# Minibinder design against a Tepidiforma nucleotidyltransferase family protein

The target is a nucleotidyltransferase family protein from Tepidiforma, possibly a single domain of it. Its site combines an exposed loop with nearby charged side chains, and an 84-residue helical minibinder meets it through its second and third helices. The structures and outcomes here are predictions from a structural model and remain untested by experiment.

Target sequence: MDPRTRAIADWVVARLGGDPRIRRIILFGSRARGDARERSDVDLAIEAPGADPVAWDDILAALDEAPTLLQLDVVRLEDAPEALRAAIEREGIELHHAVAA

Starting binder: PSEEERKEAKKEELRAYFEERREELKAKAKEGDPEGEAALEKFRRLKENLLEEFSDLSEDPKEIERAMERAYKLADRFVEKFLQ

This is the structural model for those sequences.
């Protein structure tokens, strides 16, 4: 993982890692595969099984504060098409996983 | 001016804006206050990161405009959160 992607990932985990509605945060796409370009988007999948629409909007608003000029492309894992979900599970880098009760 | 010269001028404009906002943070921070010193250092790191990312952008005017707007928003949010 290149330094810029790592810095963004660390920020995301610091910002969202304390949110009890979030189960997992996963980096996927070109930056997870290691073939990203300098200007590539940052693809994030978020698993938030209990988040209602307001909670989801709050999560997106928080991510809009990320200290980067790069675009964060966020997918809610629960809403992802099956093919995309399978690719995320297979190729993604897990940035955060909530501790089970 | 060339696309490269225009991009460099915008980068310098952004640098100047961050310096202006840094002075505002410094004026509100008390001397020796750990919270103020931490905020100034975090703001400096934000500036350095965004200027580096800006340098990596293409010279496309639309990309530059979006980046400028984003950078201003990030600087303003940082300052506003510190000042409440």
């Amino acid at each position: 993982m290149d330094p810029r992607t790592r810095a963004i990932a660390d920020w995301v985990v610091a910002r969202l890692g304390g949110d009890p509605r979030i189960r997992r945060i996963i980096l996927f796409g070109s930056r997870a595969r290691g073939d990203a370009r300098e200007r590539s988007d940052v693809d994030l999948a978020i698993e938030a099984p209990g988040a209602d629409p307001v909670a989801w909007d709050d999560i997106l608003a928080a991510l809009d504060e990320a200290p980067t000029l790069l675009q964060l492309d966020v997918v809610r894992l629960e809403d992802a098409p099956e093919a995309l979900r399978a690719a995320i599970e297979r190729e993604g880098i897990e940035l955060h996983h909530a501790v089970a009760a | 001016p060339s696309e490269e010269e225009r991009k460099e001028a915008k980068k310098e404009e952004l640098r100047a804006y961050f310096e202006e906002r840094r002075e505002e943070l410094k004026a509100k921070a008390k001397e020796g206050d750990p919270e103020g010193e931490a905020a100034l250092e975090k703001f400096r790191r934000l500036k350095e990161n965004l200027l580096e990312e800006f340098s990596d952008l293409s010279e496309d005017p639309k990309e530059i405009e979006r980046a400028m707007e984003r950078a201003y928003k990030l600087a303003d949010r940082f300052v506003e959160k510190f000042l409440q």

The target's loop runs from Ala66 to Leu70, preceded by the helical Asp64 and Glu65. Arg4, Glu38 and Arg39 complete the site. Each variant is built on, and compared with, the template: the best design up to that point.

## L50E and E53L

Together, L50E and E53L are predicted to impair binding severely. In the template's second helix, Leu50 rests against the target's Thr68 and Leu69. Glu53 forms a salt bridge with the target's Arg4 and hydrogen bonds to Thr68 and the Leu69 backbone. The variant has no reliable bound position. It puts charge at a hydrophobic contact and removes a polar anchor, and either could be responsible.

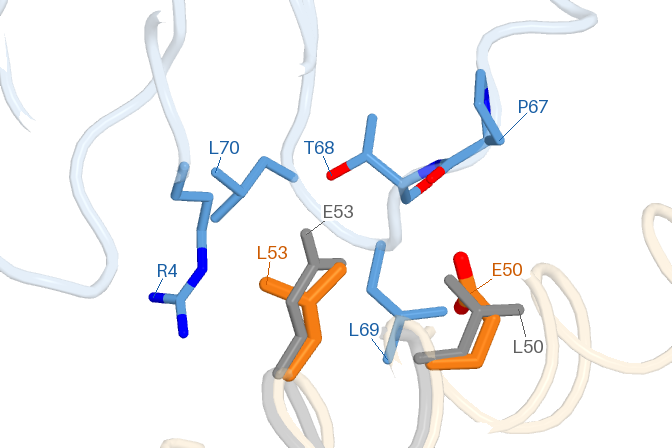
E53L and L50E, overlaid on the earlier design's pose, with old side chains in gray, new ones in orange and the target's Arg4 and Pro67 to Leu70 in blue. Each close-up shows one of several predicted models, with close polar atoms joined by dashes; the discussion ignores those that don't recur across predictions.

## R77L

With R77L, the modelled interaction gets stronger. Arg77, in the third helix, makes a salt bridge and a backbone hydrogen bond with the target's Asp64, whereas leucine lies against Glu65. The binder's Arg70 and Lys73 already pair with Asp64, so further positive charge may be worth less than nonpolar contact. This variant becomes the template.

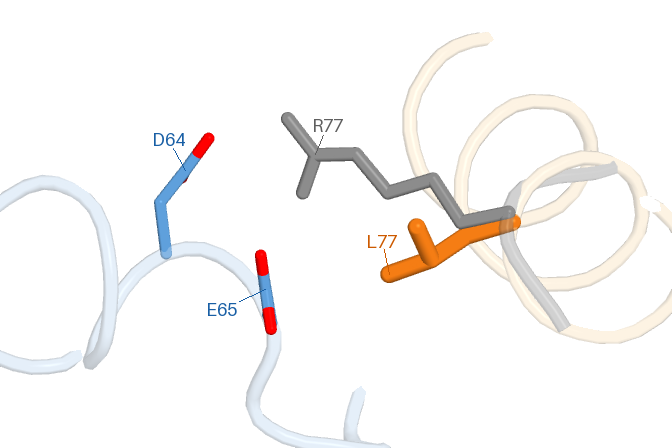
R77L beside the target's Asp64 and Glu65.

## E53A

E53A falls far behind in the prediction. Alanine cannot reproduce glutamate's bonds to the target's Arg4, Thr68 and Leu69, and the model finds no dependable placement for the binder.

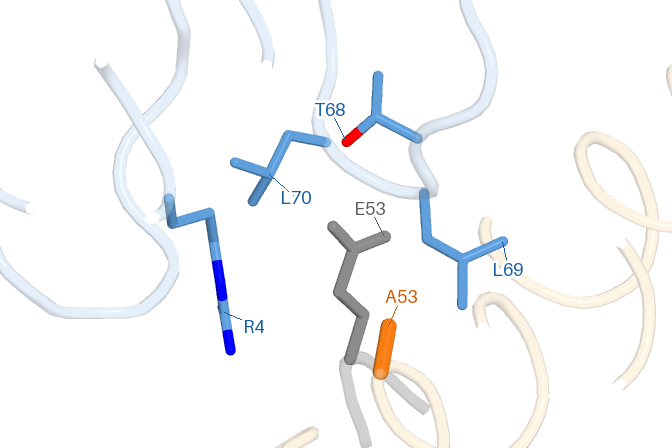
E53A with the target's Arg4, Thr68, Leu69 and Leu70.

## L74F

L74F underperforms in silico. Leu74, in the third helix, touches the target's Pro67, and phenylalanine extends that contact to Glu65 and Ala66. The binder's Ala67 also reaches Leu69, but its Leu46 and Asn49 lose Pro67, and Arg70 stops leaning on Leu69. The ring probably shifts the binder's seating on the loop.

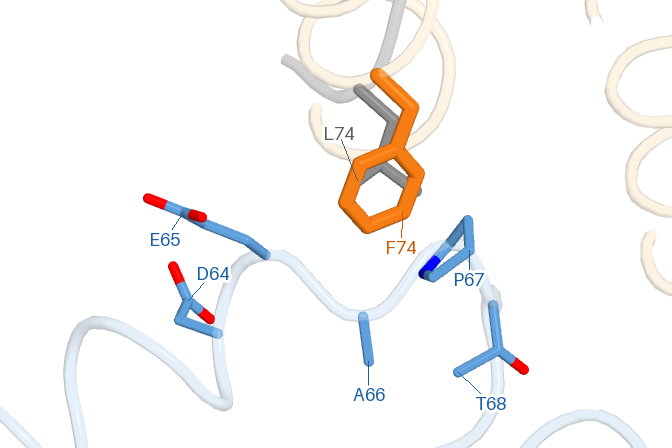
L74F against the target's Asp64 to Thr68.

## E53N

E53N brings a large predicted loss. Asparagine keeps the hydrogen bonds to the target's Thr68 and Leu69 backbone, but gives up the Arg4 salt bridge and the close fit against Arg4 and Thr68. Hydrogen bonding alone seems insufficient without glutamate's length and charge.

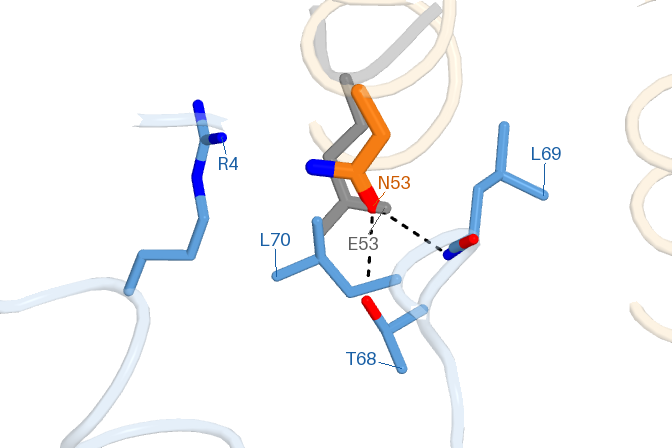
E53N near the target's Arg4, Thr68, Leu69 and Leu70.

## A9M

A9M leaves predicted binding essentially unchanged. The position is in the first helix, where neither alanine nor methionine makes lasting contact with the target. The template keeps Ala9.

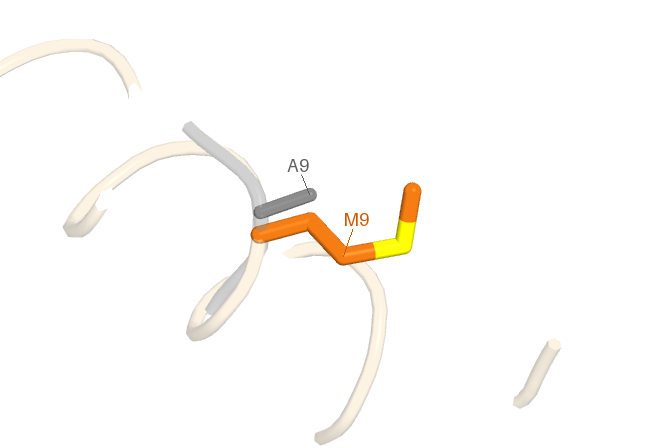
A9M, with no target residue near enough to draw.

## D56Y

D56Y comes out level in the prediction and is not kept. Asp56, at the end of the second helix, pairs with the target's Arg4 but sits near the like-charged Glu38. Tyrosine keeps the Glu38 contact without either charge interaction, so the effects may cancel. The binder's Asn49 also loses its hydrogen bond to Pro67.

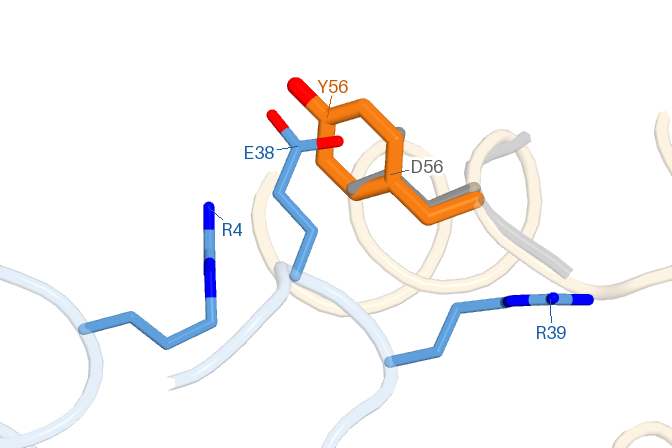
D56Y among the target's Arg4, Glu38 and Arg39.

## L74Y

L74Y makes the modelled interaction much weaker. Tyrosine spreads over the target's Glu65, Ala66 and Pro67 and hydrogen bonds to the Asp64 and Ala66 backbone, while the binder's Arg66 gains a bond to the Leu69 backbone. Yet, as with phenylalanine, Leu46 and Asn49 lose the target's Pro67. The new bonds apparently cannot offset the disturbance from a rigid ring.

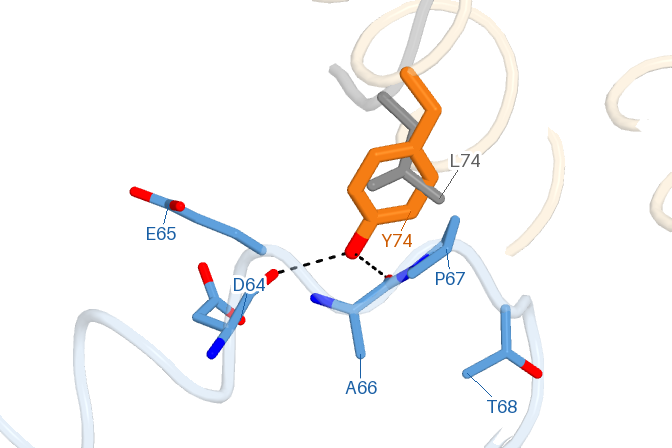
L74Y beside the target's Asp64 to Thr68.

## N49S

N49S performs about as well as the template in silico. Asn49, in the second helix, hydrogen bonds to the target's Pro67 backbone, while the shorter serine makes no persistent contact. The binder's Glu52 and Glu53 also lose their salt bridges to Arg4. These bonds appear dispensable here, which suggests that Glu53 offers more than charge pairing. Asn49 stays.

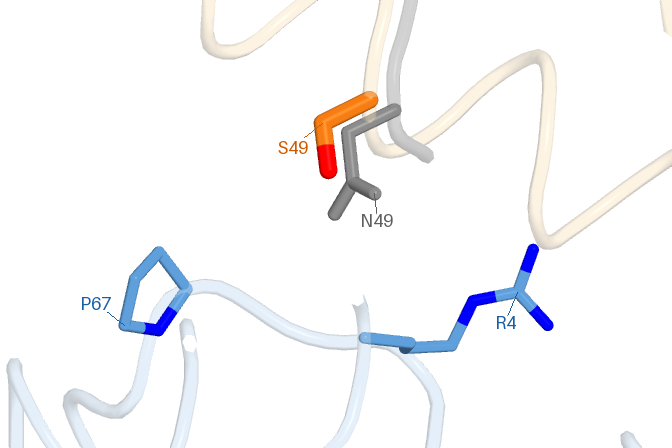
N49S with the target's Arg4 and Pro67.

## E53M

E53M is predicted to impair binding greatly. Methionine lies against the target's Arg4, Thr68, Leu69 and Leu70 but makes none of glutamate's polar bonds. The binder's Ser58 gains contact with Arg39, while Asn49 and Glu52 lose their bonds to Pro67 and Arg4. Filling the space is apparently not enough.

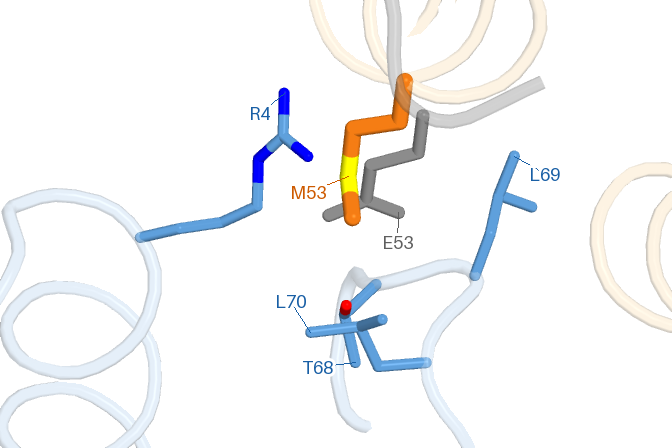
E53M with the target's Arg4, Thr68, Leu69 and Leu70.

## E52D and L74M

E52D with L74M makes no clear predicted difference, and neither is kept. In the second helix, aspartate preserves Glu52's salt bridge to the target's Arg4, although Glu53 loses its own. Methionine holds Leu74's contact with Pro67 and adds Glu65. Its flexible chain may fit where the rings do not.

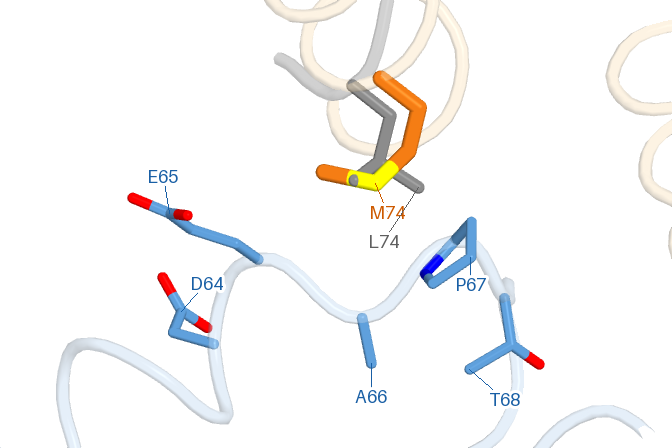
L74M against the target's Asp64 to Thr68.

## E53F and S58Q

The pair E53F and S58Q underperforms badly in silico, with no trustworthy bound arrangement. Ser58, in the loop between the second and third helices, only grazes the target's Arg39. Losing Glu53's bonds to Thr68 and Leu69 is the likelier cause, though the mutations are not separated.

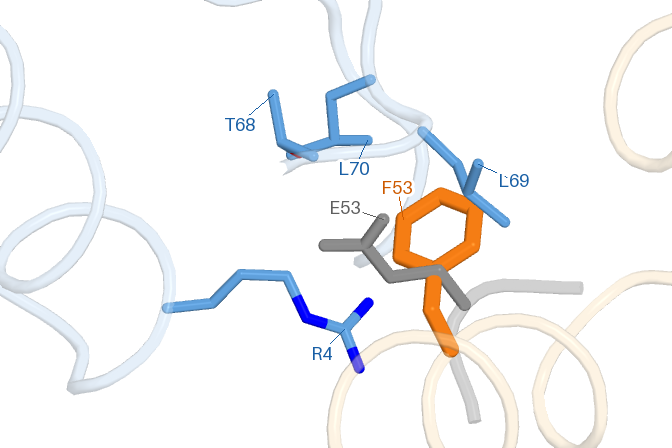
E53F near the target's Arg4, Thr68, Leu69 and Leu70.

## L57E and R70I

Combining L57E and R70I gives a large predicted loss, and the model cannot place the binder with certainty. Leu57, in the binder's loop, just brushes the target's Arg39. Arg70 pairs with Asp64, leans on Leu69 and hydrogen bonds to the backbone of Asp64, Ala66 and Thr68. Isoleucine cannot supply those bonds, but the new charge at 57 may also contribute.

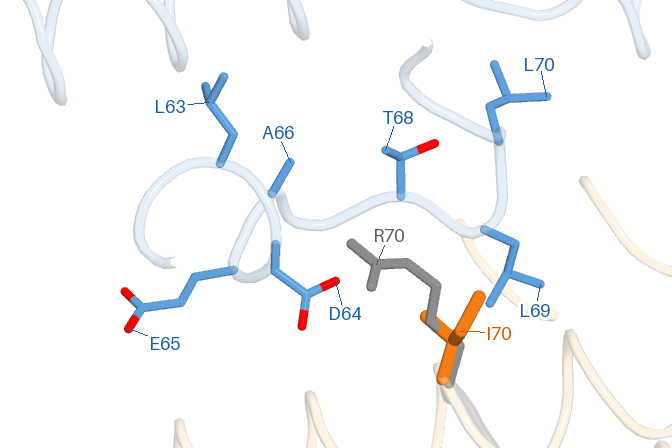
R70I, overlaid on the earlier design's pose, with the target's Leu63 to Ala66 and Thr68 to Leu70.

## L50I

L50I is neutral in the prediction. Isoleucine covers the target's Thr68 and Leu69 as leucine does, so either hydrophobic shape seems to serve. Leu50 remains.

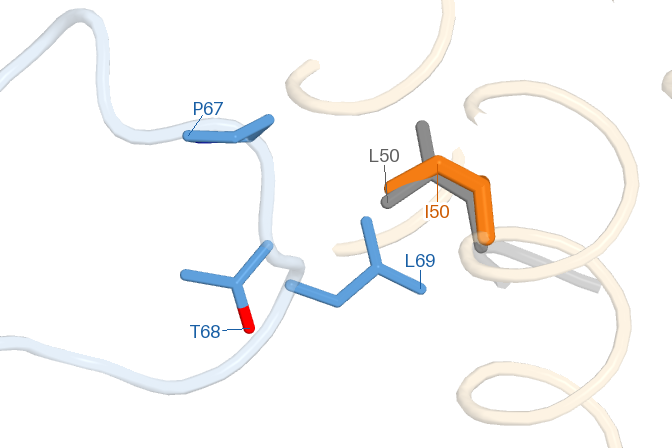
L50I against the target's Pro67, Thr68 and Leu69.

## L57V and R70M

With L57V and R70M, the modelled interaction gets weaker. Valine, like leucine, hardly reaches the target's Arg39. Methionine retains Arg70's contact with Leu69 but none of its polar bonds, and the binder's Lys73 also loses Asp64. That lost network probably explains the result, though neither mutation is tried alone.

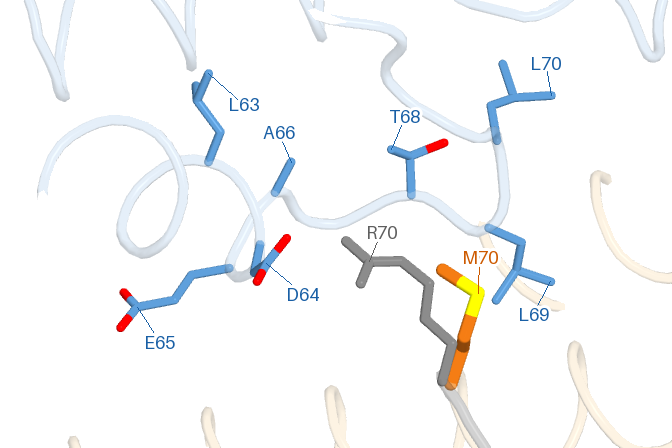
R70M with the target's Leu63 to Ala66 and Thr68 to Leu70.

## D56I and S58G

D56I and S58G together come out ahead in the prediction and enter the template. Isoleucine gives up the salt bridge to the target's Arg4, removes the like charge near Glu38, and rests against both Glu38 and Arg39. Glycine, like serine, scarcely meets Arg39, but may let the binder's loop adjust. Since D56Y is neutral, removing the charge is probably not the whole explanation, and neither mutation can take sole credit.

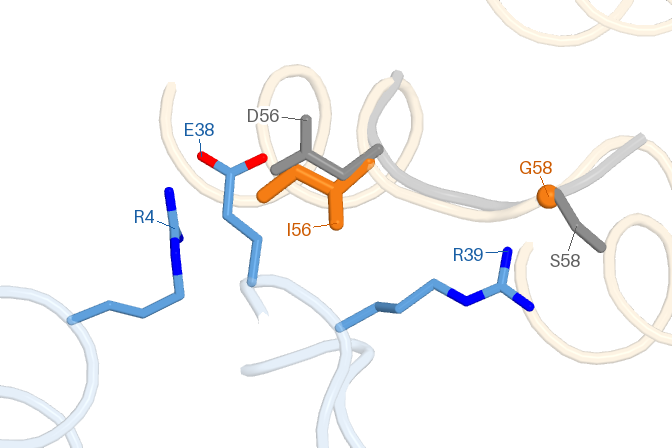
D56I and S58G beside the target's Arg4, Glu38 and Arg39.

## A67N

A67N is predicted to improve binding and is kept. In the third helix, both alanine and asparagine make only glancing contact with the target's Leu69, so direct contacts do not explain the gain. The binder's Leu57 now settles against Arg39 and Leu69, suggesting an indirect effect on the connecting loop.

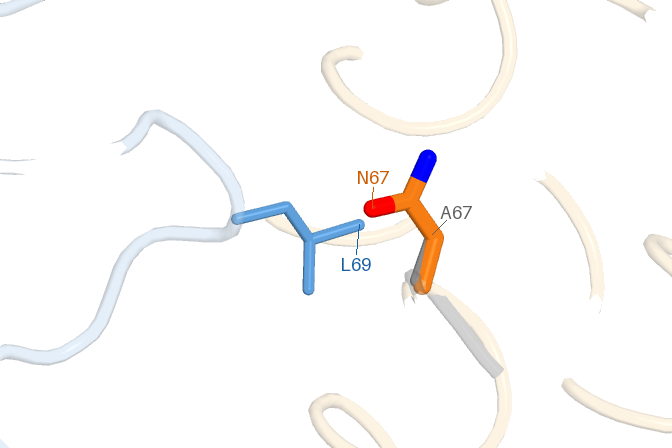
A67N near the target's Leu69.

## The final design

The best design carries R77L, D56I, S58G and A67N. It far outperforms the starting binder in silico, and its interface is modelled with confidence.

Final binder: PSEEERKEAKKEELRAYFEERREELKAKAKEGDPEGEAALEKFRRLKENLLEEFSILGEDPKEIERNMERAYKLADLFVEKFLQ

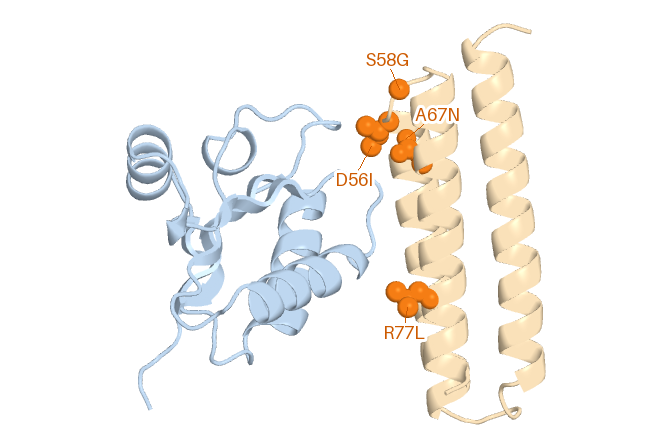
The final complex, with the target in pale blue, the binder in pale orange and the side chains that differ from the start as orange spheres.

## What the target wants from a binder

The predictions favor two polar anchors on the target's loop. Glutamate at binder position 53 bonds to Thr68 and the Leu69 backbone beside Arg4, and every replacement tried brings a large predicted loss. Arginine at 70 appears to hold Asp64 and the loop backbone, though it is only changed alongside position 57.

Around these anchors, the model prefers aliphatic side chains: leucine or isoleucine at 50 against the target's Thr68 and Leu69, leucine or perhaps methionine at 74 against Pro67, and leucine at 77 against Glu65. The binder's Leu46 and Phe54 add hydrophobic contact, and Lys73 and Lys81 pair with the target's acidic pair, although none is mutated. Near Glu38 and Arg39, Ile56 with Gly58 is favored, and Asn67 seems to help Leu57 reach the target.

The changes to avoid are replacing Glu53, removing the polar side chain at 70, and placing an aromatic ring at 74, which adds contacts of its own but costs others on the target's Pro67.